The target was GDP-mannose mannosyl hydrolase from Nitrososphaerota.

Target sequence: MFEERRAVAAASALVEREGAVLLVKRGRMPARGKWSLPGGAVRWEEPIRNAVVREVLEETGVLIEVGQVLDVVDVFYREGGQLLYHYVVVCFAGKYLRGDLKPGSDAEDARWVQTNDLRNYDITPTAWKVITRVLGIKQ

Starting nanobody (VHH), numbered sequentially along the chain: QVQLQESGGGLVQPGGSLRLSCAASGSISSFLYVGWYRQPPGKQREWVATIVNNGRLMYADSVKGRFAISRDNAKNTVYLQMNDLKPEDTAVYYCNAFTRRENSWGQGTQVTVSS

All structures and outcomes here were predicted computationally, and none was checked by experiment.

## Variant 1: L to E at position 32

In the starting design, the first incumbent, L32 of CDR1 rested against the target's helical residues R54 and L57. With E in its place, predicted binding was far weaker, and the mutation was dropped. No reliable pose emerged, but a carboxylate probably made a poor neighbour for the target's nonpolar L57, even with a positive charge nearby.

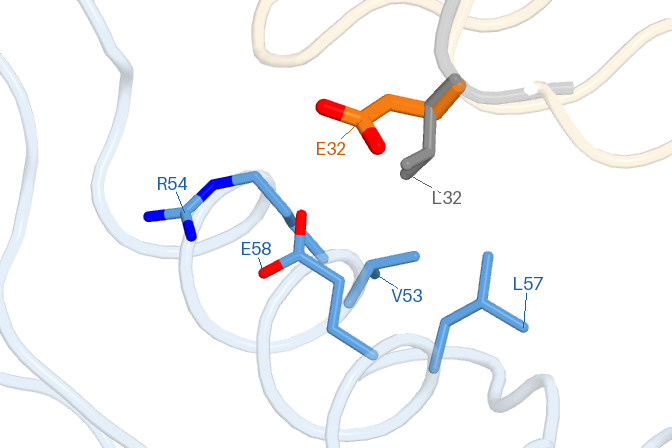
L to E at position 32, overlaid on the incumbent's pose, with the old side chain in gray, the new one in orange, and target V53, R54, L57 and E58 in blue. Only one of the repeated predictions is pictured each time, with dashes for its possible hydrogen bonds; some don't hold up in repeat predictions, and the text doesn't count them.

## Variant 2: R to F at position 100

R100 in CDR3 lay against target R43, E46 and R54, close to the like charge of R43, and its backbone hydrogen-bonded to target N50. The mutation to F was predicted to be detrimental relative to the incumbent and was not kept. The variant could not be placed with confidence. Any relief from charge repulsion may have been outweighed by the loss of a flexible, positive partner for target E46.

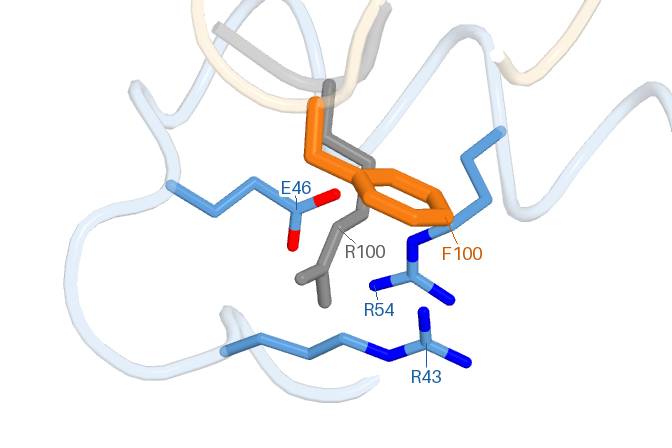
R to F at position 100, with target R43, E46 and R54.

## Variant 3: R to N at position 101

R101 in CDR3 packed against E45 in a target loop and formed a salt bridge with it. With N here, the nanobody was expected to bind far more loosely than the incumbent, so R stayed. The new contacts were uncertain, but the short, neutral N cannot form a salt bridge, which likely accounted for the loss.

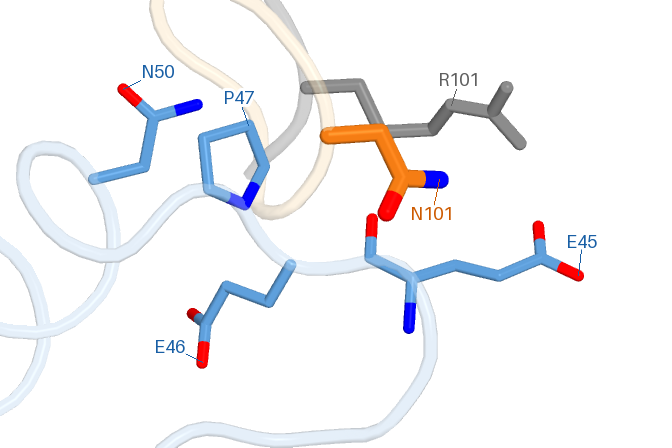
R to N at position 101, with target E45, E46, P47 and N50.

## Variant 4: R to E at position 100

This mutation reversed the charge of binder R100, beside target R43, E46 and R54. When it was introduced into the incumbent, modelled binding was greatly weakened, and it was discarded. There was no dependable pose to inspect. Although E could in principle pair with the target's arginines, the acidic E45 and E46 in the same patch may have repelled it.

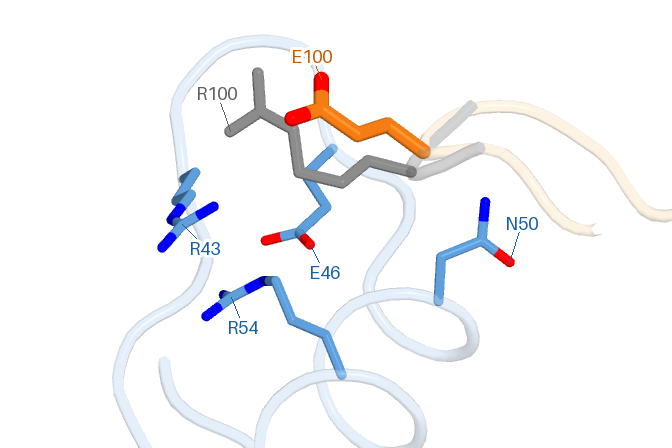
R to E at position 100, with target R43, E46, N50 and R54.

## Variant 5: L to D at position 32

Binder L32, in contact with target R54 and L57, was replaced by the shorter of the acidic residues. Expected binding was far weaker than the incumbent's, and L was retained. The binding mode was unresolved. As with E, the likely cost was putting a strongly hydrated negative charge where a hydrocarbon side chain had covered the helix.

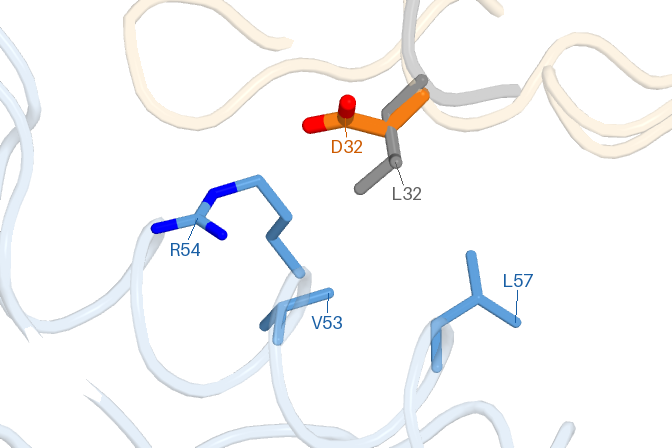
L to D at position 32, overlaid on the incumbent's pose, with target V53, R54 and L57.

## Variant 6: Y to R at position 33

Y33 in CDR1 leaned on L63, in a strand of the target. The mutation to R was predicted to be highly detrimental, and the incumbent stood. No trustworthy complex was obtained. A flexible, charged side chain was probably a poor substitute for an aromatic ring against leucine.

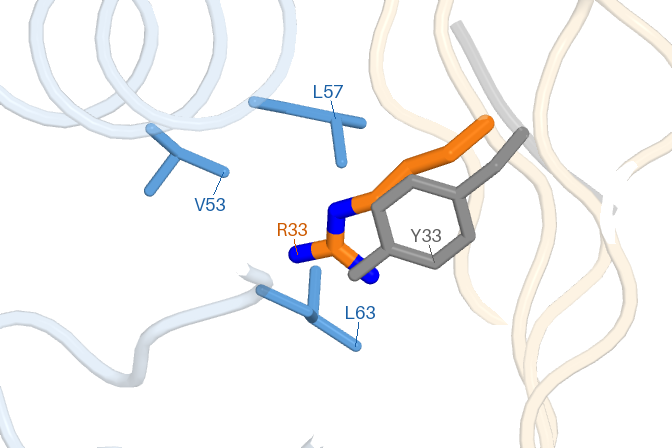
Y to R at position 33, with target V53, L57 and L63.

## Variant 7: L to P at position 32

Proline replaced binder L32 opposite target R54 and L57. This variant was predicted to bind far more loosely than the incumbent and was set aside. Its position on the target was uncertain. Proline has less reach than leucine and restricts the backbone, so it may have both removed packing and distorted CDR1.

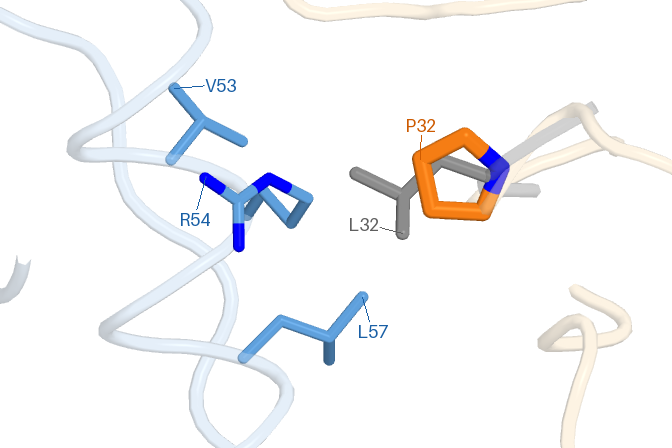
L to P at position 32, overlaid on the incumbent's pose, with target V53, R54 and L57.

## Variant 8: F to P at position 98

F98 in CDR3 sat against N50 and V53 on the target's helix. When P was introduced, computed binding fell far below the incumbent's, so F was kept. No clear pose was found. The loss of the ring, a disturbed backbone at the base of CDR3, or both could have been responsible.

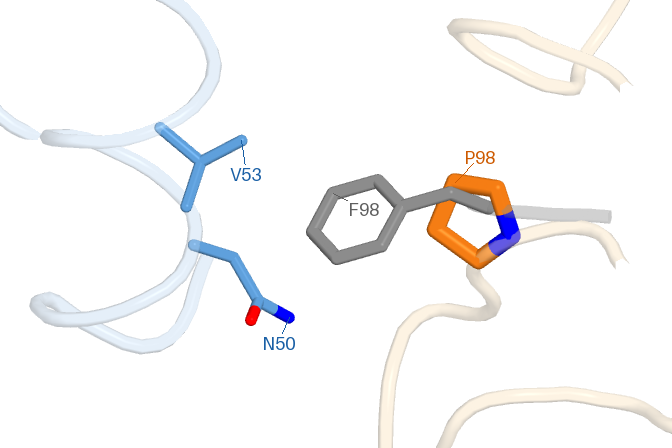
F to P at position 98, overlaid on the incumbent's pose, with target N50 and V53.

## Variant 9: Y to E at position 33

This mutation exchanged binder Y33, which touched target L63, for an acid. The variant was expected to bind far more weakly than the incumbent and was rejected. Its contacts could not be assigned. Since both charges fared badly here, the position probably needed an uncharged packing surface.

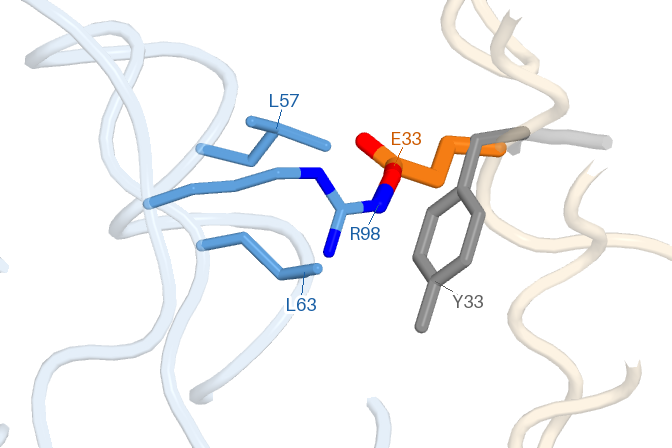
Y to E at position 33, with target L57, L63 and R98.

## Variant 10: R to W at position 100

The largest aromatic side chain took the place of binder R100 among target R43, E46 and R54. The mutation was predicted to be very harmful to binding, and the incumbent remained. The modelled complex was unreliable. Together with the milder loss from F, this suggested that rigid, neutral bulk suited this charged patch poorly.

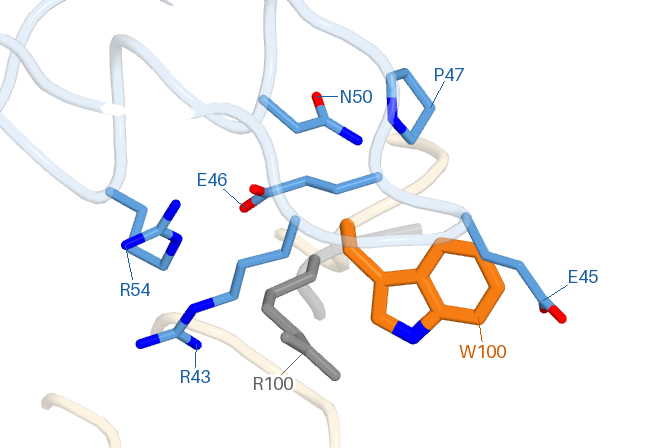
R to W at position 100, with target R43, E45, E46, P47, N50 and R54.

## Variant 11: V to Y at position 52

V52 in CDR2 only grazed target L57. With Y here, the nanobody was predicted to hold the target far more loosely than the incumbent did, and V stayed. No convincing pose was available to show why, though there may have been too little room for a ring.

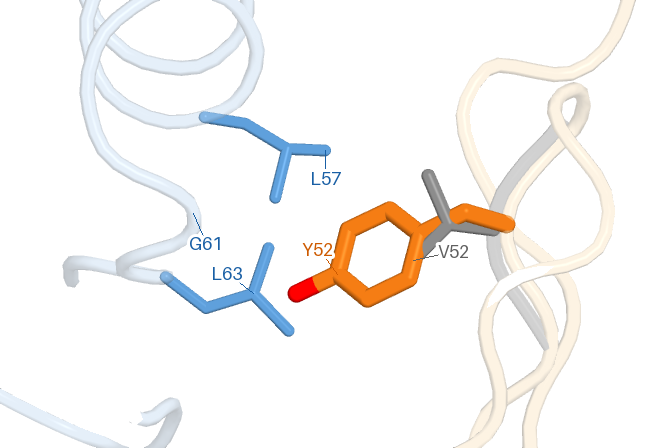
V to Y at position 52, overlaid on the incumbent's pose, with target L57, G61 and L63.

## Variant 12: R to L at position 56

R56 in CDR2 hydrogen-bonded to the backbone of target loop residues G61 and D100, and lay against G61 and K102. When L was introduced into the incumbent, predicted binding was sharply weakened, and the mutation was dropped. The variant had no well-defined placement. A leucine side chain cannot donate hydrogen bonds, so the link to both target loops was presumably lost.

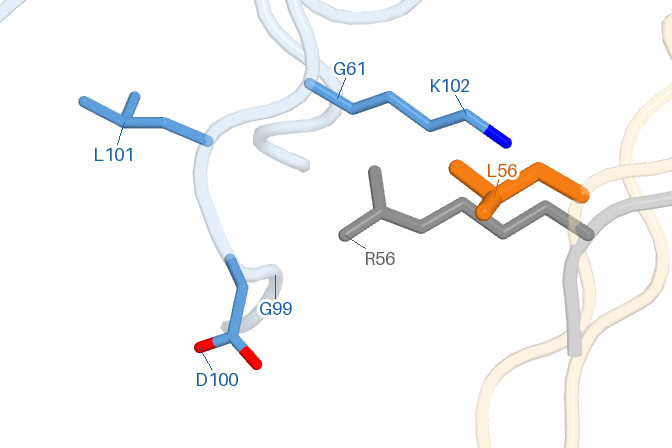
R to L at position 56, with target G61, G99, D100, L101 and K102.

## Variant 13: M to P at position 58

M58 in CDR2 nestled against the target's strand residues L63 and R98. For the P variant, expected binding was far weaker than the incumbent's, so M was retained. The interface could not be modelled confidently. Proline lacks both methionine's reach and a backbone NH, and may have disrupted local structure as well as packing.

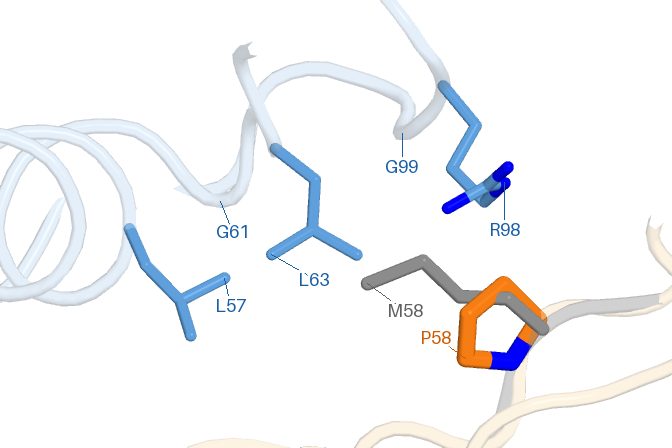
M to P at position 58, overlaid on the incumbent's pose, with target L57, G61, L63, R98 and G99.

## Variant 14: L to Y at position 32

Binder L32, which rested on target R54 and L57, was replaced by tyrosine. The mutation was predicted to be highly beneficial, and this variant became the incumbent.

Y32 still packed against target R54, though no longer against L57, and it hydrogen-bonded to both E46 and R54. Elsewhere, binder M58 gained contact with target G99, and binder R100 with target E45. The likely advantage was that the ring preserved an uncharged packing surface while carrying a hydroxyl far enough to reach polar partners, a combination that E, D and P did not offer.

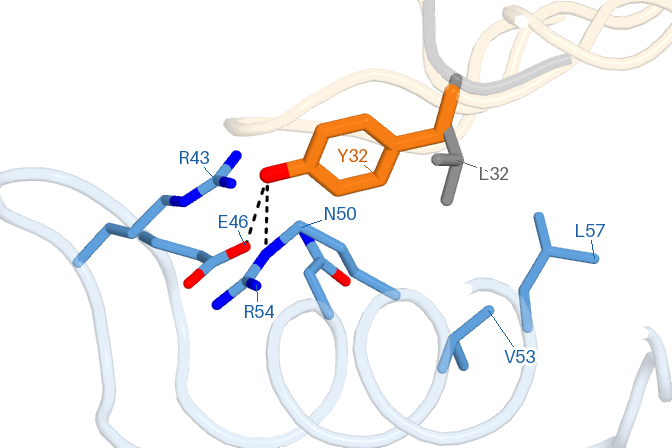
L to Y at position 32, with target R43, E46, N50, V53, R54 and L57.

## Variant 15: Y to H at position 32

The incumbent's Y32, hydrogen-bonded to target E46 and R54, was exchanged for a smaller polar ring. The H variant was predicted to bind far more loosely, so Y was carried forward. No secure pose was found. Histidine can form hydrogen bonds, but probably fell short of the partners that the tyrosine hydroxyl reached.

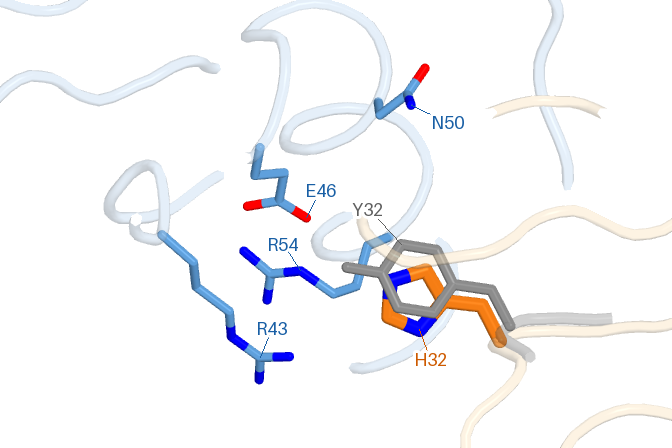
Y to H at position 32, with target R43, E46, N50 and R54.

## Variant 16: E to F at position 102

E102 in CDR3 made only glancing contact with target N50. When F was introduced, predicted binding improved, and this variant, which also carried Y32, became the incumbent.

F102 likewise only brushed target N50, so its own contacts did not explain the gain. Its binder neighbour R101 did recover the packing against target E45 seen in the starting design. Removing a negative charge may have favored that pairing, or the mutation may have subtly repositioned CDR3.

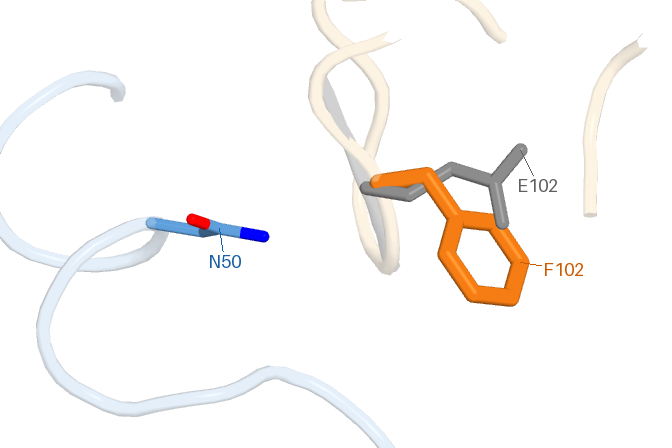
E to F at position 102, with target N50.

## Variant 17: V to F at position 52

In the incumbent, V52 of CDR2 sat against target L57. For the F variant, expected binding was far weaker, and the mutation was not adopted. F52 still contacted target L57, but binder M58 lost its packing against target L63. As suspected for Y, a large ring here probably crowded the neighbouring interface.

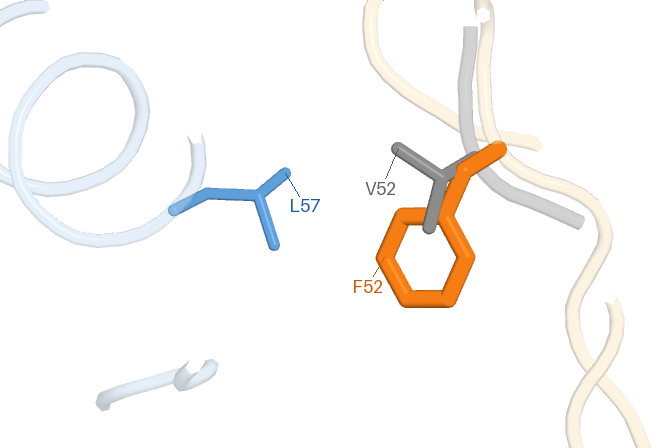
V to F at position 52, with target L57.

## Final design

The best design was variant 16, combining L to Y at position 32 with E to F at position 102. It had a confidently modelled interface and was predicted to bind far better than the starting nanobody.

Final sequence: QVQLQESGGGLVQPGGSLRLSCAASGSISSFYYVGWYRQPPGKQREWVATIVNNGRLMYADSVKGRFAISRDNAKNTVYLQMNDLKPEDTAVYYCNAFTRRFNSWGQGTQVTVSS

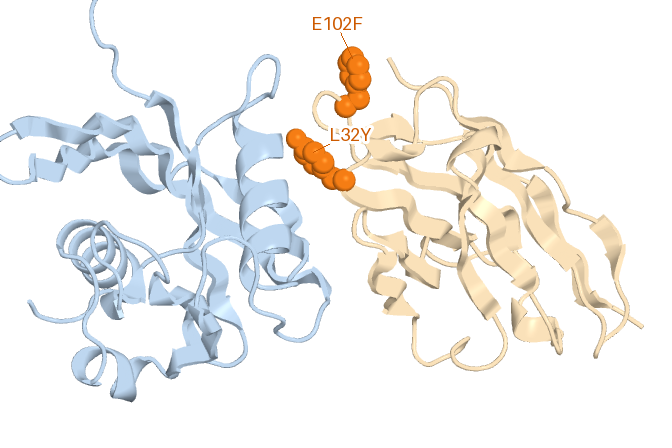
The whole final complex, with the target in pale blue, the binder in pale orange, and the mutated side chains Y32 and F102 as orange spheres.

## What the predictions favored

At the target's charged helix and adjoining loop, the predictions favored tyrosine at binder position 32, packing against target R54 and hydrogen-bonding to it and to E46. They also favored arginine at binder positions 100 and 101. In the final design, R100 contacted target R43, E45 and E46 and hydrogen-bonded to the backbone of W44, while R101 formed the salt bridge with target E45. Both also hydrogen-bonded through their own backbones to target N50. Every replacement tried for R100 did worse, despite the like charge beside it.

The remaining packing came from largely nonpolar binder side chains: Y33 on target L63, V52 on L57, M58 on L63, R98 and G99, and F98 on N50 and V53. Framework W47 rested on target R98 but was never varied. Binder position 56 appeared to need a long hydrogen-bond donor such as R to reach the backbone of target G61 and D100. At the edge of the interface, F was preferred to E at binder position 102, possibly for indirect reasons.

The predictions argued against acids at binder positions 32, 33 and 100, histidine at 32, arginine at 33, and aromatic bulk at 52 or 100. They also disfavored shorter neutral replacements for R56 and R101, and proline at 32, 58 or 98.